Our target is the putative enoyl-CoA hydratase echA8, a bacterial protein.

Here is its sequence: MSDATDPILVTREGSIQIITLNKPKRLNAWDTPMRNDLCKAIIAADTDPEVEAVILTGAGDRAFCAGQDLNEGKSFDAARAELWIEEWRTLYNLIRRFEKPFIGALNGIAAGSAFQVALLCDMRVGHANSPMGQPEIKQGIASVTGFWIIREMLGLARAIDLVQTGRIVSADECHSLGLINEIVEQDQVLPRAIALAQELAALPKQAYALNKQRIVAATQHSFDETFELARTLHKKAFAEGHTQAEMSKFLDRKKAS

And here is the 63-residue minibinder we start from: ATREELEARFRYYFQAIEAIARRYRGSPEEDRVVRRAAQILRNAGHDPGLDEFAERMIALLRR

Backbone model:
């Protein structure tokens, strides 16, 4: 039912629903309407008994998603930033609580909030040019939720490294760290993600759902604490205007280069 | 964040759920679909002040 120009495309391979981030000329960076469409697509897939698994991927061959559209973010005031954090909490919980297989097919770079979304998937398939990173510090944005996700997966020392340097981690290093489950050739990323989704969908569905519930239960308290902290810190940062100024400087540097 | 904006976002998400629930109305799957949809709506509305709104929207799934 999606139009080829829509920012979110929804297609089907048998019982596997493929959700495609579709702003390839903008490296699939998301704004509020695109994130709302993504949430809607995930909710529909979760509730539809004919859908047995979801793949999230990006259109084009450059990026999975470059993260937040900074043209939108630079215009936020403190009240909008607070609501914006709650919008992220909604999306993150929809993915975390998705009780069917949810696979990231990393067609290219996943950065910032897209790195976090990719890490919230059950598994990830990538290729040699699927690096990931949390570059928010270079954009003047605190990485409160990013720190939490990375620490949960990699421990404190590596979380500090990624958050405080903003470095982009190569696909090979991501794989060695366990952040990418499989590295394949670029044109095989989506076919392999489909095969993996089919393998997981063939497992007993109740056991899969109960494992997801257990994983959520083990992490939900600190997730909620992190989001309360994120709300407070981002509200303050946007009220001071420094975050918007750094976003504008980053965007100006990209245009000059 | 205003309650009005939060409620509007719920209604937007509700449209997808309503379409699925309607498709399975009267089938053996209906109760499972509605129960799952209710879980999703309750979890997405983390603000306690939205509990009554979420329950009113959930009640519409069986109409």
């Amino acid at each position: 039912m999606s139009d080829a120009t829509d920012p979110i495309l929804v297609t089907r391979e048998g019982s596997i629903q493929i959700i495609t981030l579709n702003k390839p000329k903008r490296l699939n960076a998301w704004d509020t309407p695109m994130r709302n469409d993504l949430c809607k697509a995930i909710i529909a897939a979760d509730t539809d008994p004919e859908v047995e698994a979801v793949i999230l991927t990006g259109a084009g061959d450059r990026a999975f998603c470059a993260g937040q559209d900074l043209n939108e973010g630079k215009s936020f005031d403190a009240a909008r930033a607070e609501l914006w954090i709650e919008e992220w909490r909604t999306l993150y919980n929809l993915i975390r609580r998705f009780e069917k297989p949810f696979i990231g097919a990393l067609n290219g770079i996943a950065a910032g909030s897209a790195f976090q979304v990719a890490l919230l998937c059950d598994m990830r398939v990538g290729h040699a040019n699927s690096p990931m990173g949390q570059p928010e510090i270079k954009q003047g944005i605190a990485s409160v939720t990013g720190f939490w996700i990375i620490r949960e997966m990699l421990g404190l020392a590596r979380a500090i490294d990624l958050v405080q340097t903003g470095r982009i981690v190569s696909a090979d290093e991501c794989h060695s760290l366990g952040l990418i489950n499989e590295i394949v050739e670029q044109d095989q990323v989506l076919p392999r993600a489909i095969a993996l989704a089919q393998e997981l969908a063939a497992l007993p569905k109740q056991a899969y759902a109960l494992n997801k519930q257990r994983i959520v239960a083990a992490t939900q308290h600190s997730f909620d604490e992190t989001f309360e902290l994120a709300r407070t810190l981002h509200k303050k940062a946007f009220a001071e205007g420094h975050t918007q100024a750094e976003m504008s400087k980053f965007l100006d540097r990209k245009k000059a280069s | 964040a205003t309650r009005e904006e939060l409620e509007a976002r719920f209604r937007y998400y509700f449209q997808a759920i309503e379409a699925i629930a309607r498709r399975y109305r009267g089938s053996p799957e209906e109760d499972r679909v509605v129960r799952r949809a209710a879980q999703i709506l309750r979890n997405a509305g983390h603000d306690p002040g939205l509990d009554e709104f979420a329950e009113r929207m959930i009640a519409l799934l069986r109409r």

Every structure and every effect on binding described here comes from computation, not from experiment.

Introduced into this binder, R23K is a predicted improvement for binding. Position 23 is on the binder's first helix, where arginine forms salt bridges with the target's D48 and E50. Lysine pairs with the same acidic loop residues. A positive charge suits that patch either way, and the contacts don't tell us why lysine does better. We keep K23, and this variant becomes our baseline, the best design so far, against which the next swap is judged.

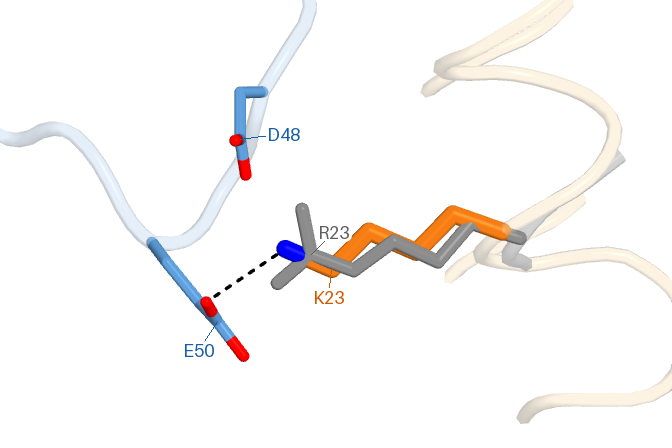
The R23K swap beside target D48 and E50, with the old side chain in gray, the new one in orange and the target's residues in blue. In every panel, a dashed line is a polar contact in that particular model; the text goes by what most predictions agree on, which may be fewer bonds.

Once Y24L is made, the modelled interaction with the target stays about as it is in the baseline. This tyrosine, next door to K23, hydrogen bonds to target D48 and rests against D48, P49 and E50. Leucine keeps only the contact with P49, while binder I20 picks up target A44. So the hydrogen bond looks dispensable, although the new packing may be compensating. With nothing gained overall, Y24 stays.

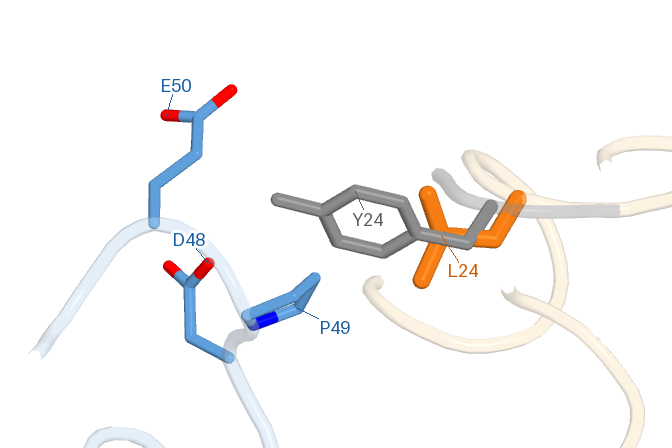
The Y24L swap with target D48, P49 and E50.

Upon R9L, the complex is predicted to form about as readily as before. In the baseline, this first-helix arginine lies against target E87, and leucine does the same; binder I20 again reaches target A44. You might expect a penalty for removing a positive charge beside a glutamate, but simple packing seems to be enough here. The baseline is unchanged.

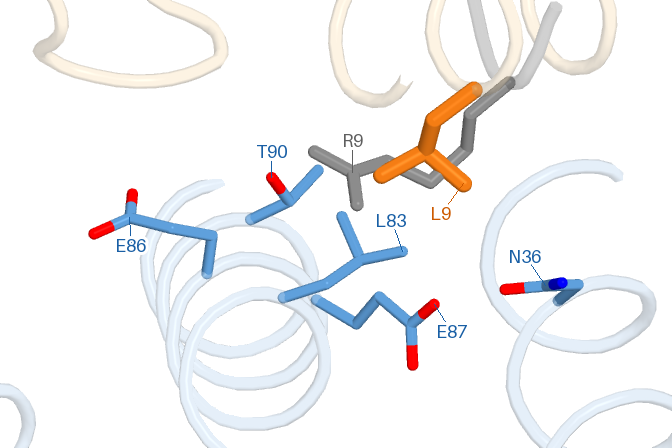
The R9L swap with target N36, L83, E86, E87 and T90.

The short version for Y12Q: likely no change in predicted binding. From the first helix, the tyrosine leans on target N36 and K40 and hydrogen bonds to D37. Glutamine only grazes N36 and K40. Binder Q15 also loses its hydrogen bond to target K40, while binder I20 gains target A44. That these losses cost so little suggests Y12 is no essential anchor, but we have no reason to replace it.

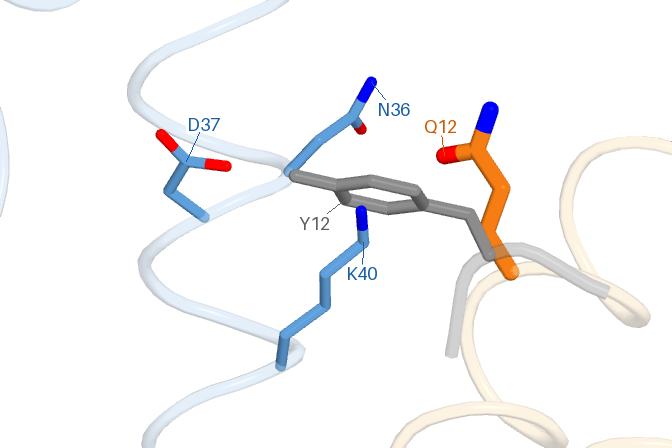
The Y12Q swap with target N36, D37 and K40.

Introduced into the second helix, I40R is a setback for predicted binding. The isoleucine sits against target D46. Arginine keeps that contact and adds salt bridges to D46 and E99, and elsewhere binder Y13 meets target K40 and the backbone of binder A44 hydrogen bonds to target T90.

But look at what goes. Binder R36 loses its hydrogen bond to the backbone of target R97, and binder Y24 and E29 come away from target E50 and P49, respectively. R36 already pairs with D46 and E99, so perhaps another arginine competes for the same acids and unsettles its neighbours. We stay with I40.

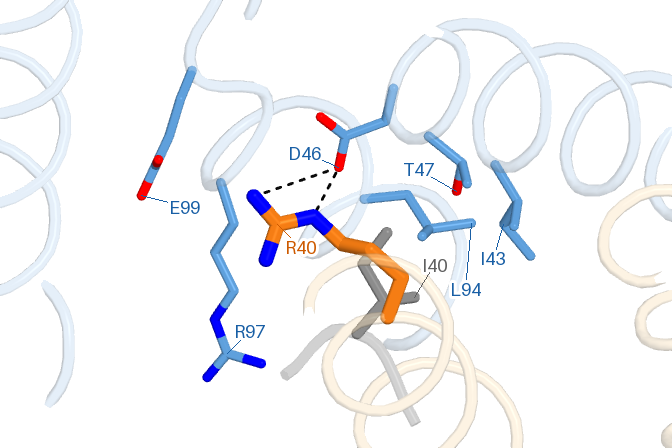
The I40R swap with target I43, D46, T47, L94, R97 and E99.

Once I17A is made, the computed interaction with the target is strengthened. The isoleucine, on the first helix, presses against target I43, whereas alanine hardly reaches I43 or T47. Around it, binder A16 now meets target I43, binder I20 meets target A44, and the backbone hydrogen bond from binder A44 to target T90 appears. Binder Y13 gives up its packing against target N36, and Q15 its hydrogen bond to target K40.

One reading is that trimming this side chain lets the helix settle more comfortably on the target. We carry A17 forward alongside K23.

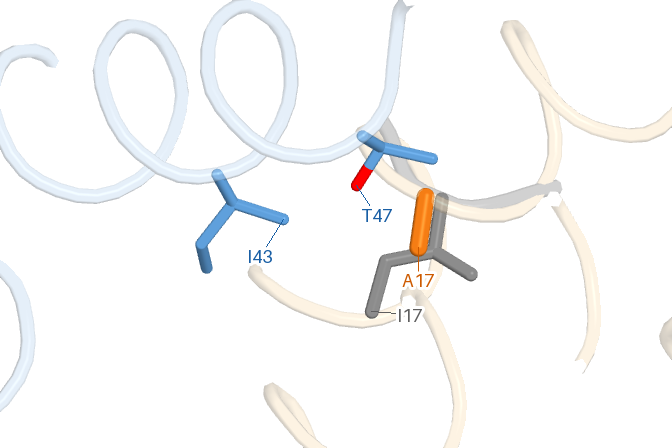
The I17A swap with target I43 and T47.

Upon Y24F, the complex is expected to form about as readily as with our new baseline. Phenylalanine lacks the tyrosine hydroxyl, and the hydrogen bond to target D48 goes, but the ring still covers D48 and P49 and now touches E50. Taken with the leucine variant, this suggests that a nonpolar surface against P49 serves well enough. The swap is not kept.

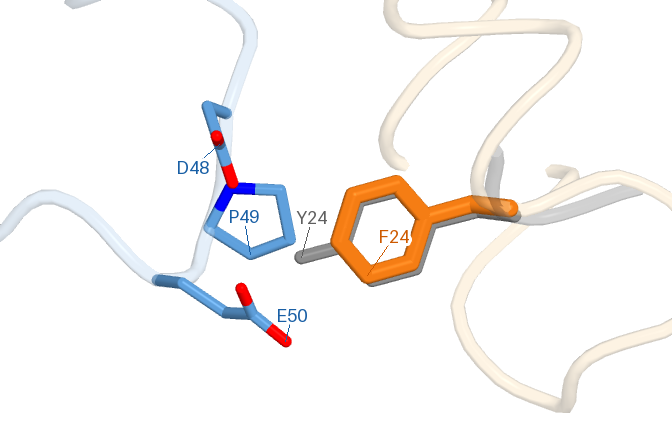
The Y24F swap with target D48, P49 and E50.

The short version for A16Y: much worse predicted binding. This first-helix alanine nestles against target K40 and I43. Tyrosine keeps K40 and even hydrogen bonds to it, but loses I43, and binder R9 comes off target E87. Probably the ring is too large for a space that fits a methyl group, and a new hydrogen bond cannot make up for that. A16 stays.

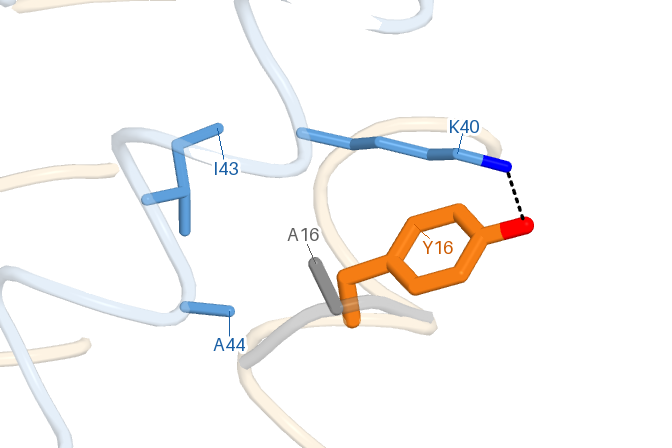
The A16Y swap with target K40, I43 and A44.

Introduced into the baseline, N43S is a neutral change for modelled binding. The asparagine, on the second helix, lies against target R97, and so does the shorter serine. Either small polar side chain seems adequate for that contact, and we leave the asparagine in place.

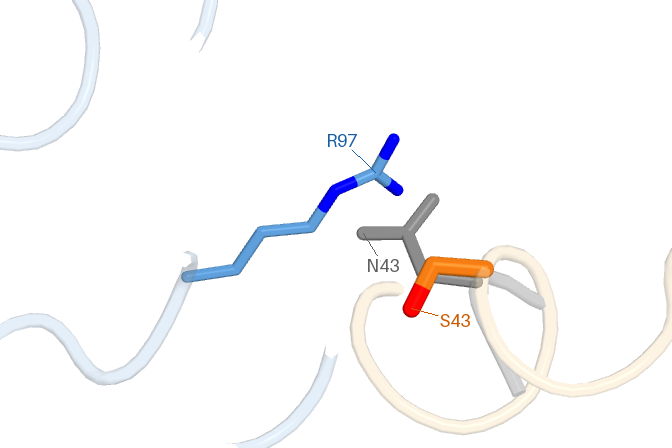
The N43S swap with target R97.

Once R9N is made, the predicted interaction is preserved at about the baseline level. Asparagine touches target E87, as arginine does, and adds a hydrogen bond to it. The backbone of binder A1 gains a hydrogen bond to target E82 and binder E5 meets target L83, but binder Y13 loses its hydrogen bond to target N36. These changes may simply cancel, and R9 remains.

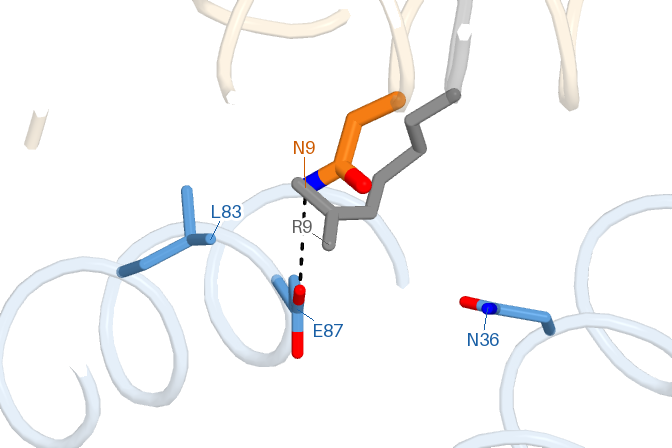
The R9N swap with target N36, L83 and E87.

Upon R32Y, the complex is predicted to form far less readily. The arginine, on the second helix, only brushes target P49. Tyrosine turns up against target C39, I43 and T90, with the whole binder docked differently. So those new contacts belong to another, poorer arrangement. The aromatic ring may favor that largely nonpolar patch, though the contacts don't establish why the original placement is lost. We keep R32.

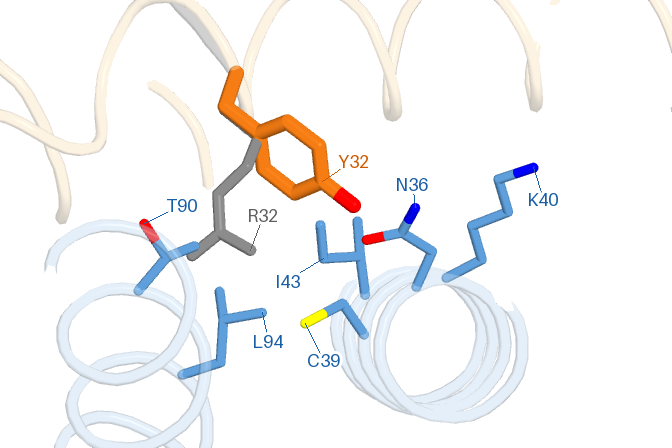
The R32Y swap, with the old binder laid onto the new pose, among target N36, C39, K40, I43, T90 and L94.

The short version for R9L, now on the baseline containing A17: likely no change in computed binding. Leucine again takes over the arginine's contact with target E87. The contacts from binder A1 to target E82 and from binder E5 to target L83 appear here too, and Q15 regains its hydrogen bond to target K40. Charged, polar and nonpolar side chains have now fared alike at position 9, and the baseline stands.

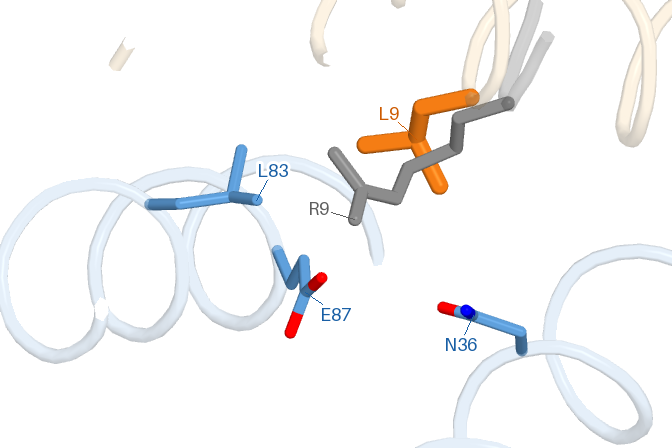
The R9L swap with target N36, L83 and E87.

Introduced into this binder, A16I is a large setback for predicted binding. Isoleucine touches target K40 and I43, just as alanine does. Yet a turn away along the helix, binder Y12 and Y13 lose their hydrogen bonds to target D37 and N36, respectively. As with tyrosine at this position, the likely trouble is bulk, which would prop the helix away from the target. We hold on to A16.

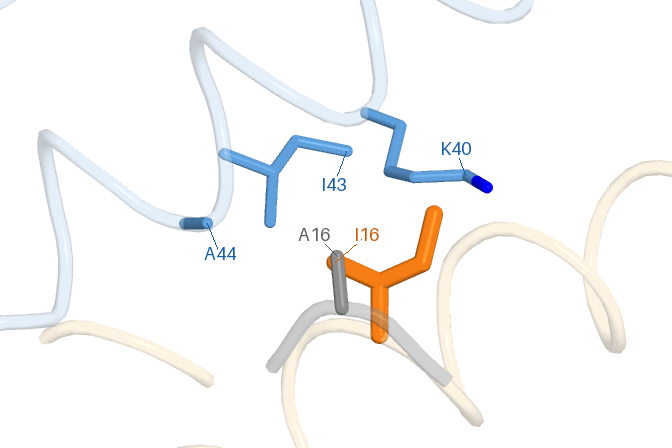
The A16I swap with target K40, I43 and A44.

Once A44I is made in the binder, the modelled interaction is strengthened. This second-helix alanine contributes a backbone hydrogen bond to target T90. Isoleucine trades that for packing against target I43, T90 and L94. Elsewhere, binder Y13 settles back against target N36, Q15 recovers its hydrogen bond to target K40, and binder D47 meets target R89. Here a branched hydrophobic side chain appears to fill a mostly nonpolar space that alanine leaves open. I44 joins the baseline.

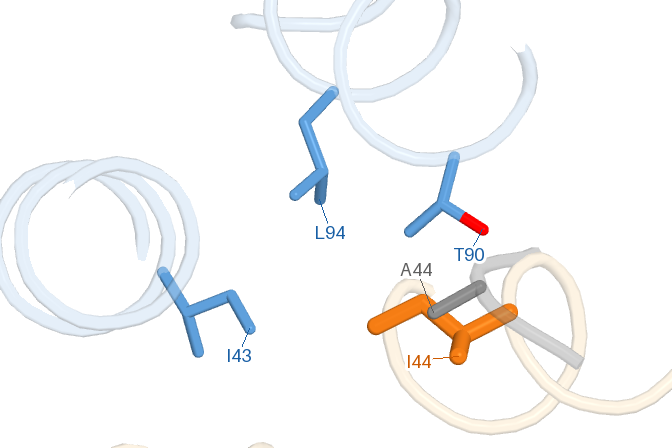
The A44I swap with target I43, T90 and L94.

Upon R36I, the complex is expected to form far less readily. From the second helix, this arginine makes salt bridges with target D46 and E99, lies against T47 and E99, and hydrogen bonds to the backbone of R97. Isoleucine can supply neither the charge nor the hydrogen bond. The binder adopts a different placement, with I36 against target K40 and I43, which suggests that the arginine's polar network helps hold it in position. R36 stays.

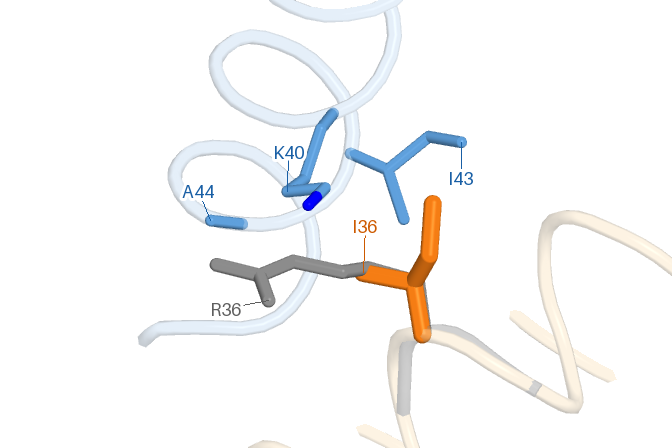
The R36I swap, with the old binder laid onto the new pose, beside target K40, I43 and A44.

That leaves R23K/I17A/A44I as the best design overall, with far better predicted binding than the start and a confidently modelled interface.

Here is its sequence: ATREELEARFRYYFQAAEAIARKYRGSPEEDRVVRRAAQILRNIGHDPGLDEFAERMIALLRR

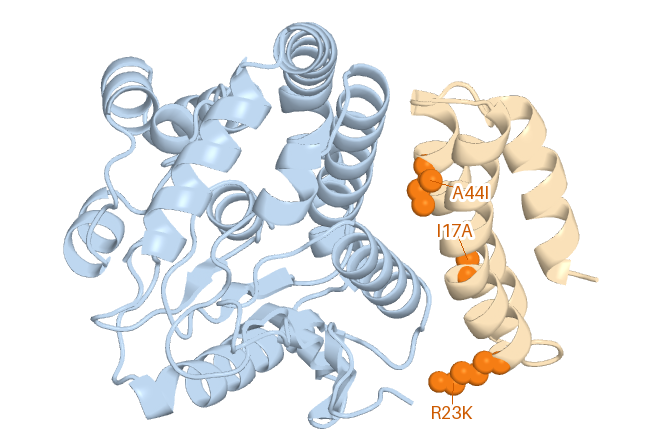
The whole final complex, with the target in pale blue, the binder in pale orange and the side chains changed by R23K/I17A/A44I as orange spheres.

So what does this target want from a binder? The predictions favor well-placed positive charges facing its acidic residues: arginine at binder position 36 for target D46 and E99, and lysine at 23 for target D48 and E50. Around target I43, they favor nonpolar side chains of the right size, with alanine at 16 and 17 on the first helix and isoleucine at 40 and 44 on the second. Binder Y13 and I20 also sit in the interface, though no variant tests them. Positions 9, 12, 24 and 43 of the binder tolerate the swaps tried, even when a hydrogen bond is lost.

The predictions disfavor bulk at binder position 16, an extra arginine at 40, tyrosine at 32, and trading the arginine at 36 for a hydrophobic residue such as isoleucine. Above all, they favor side chains that fit their own patch of the target while leaving the rest of the binder well seated.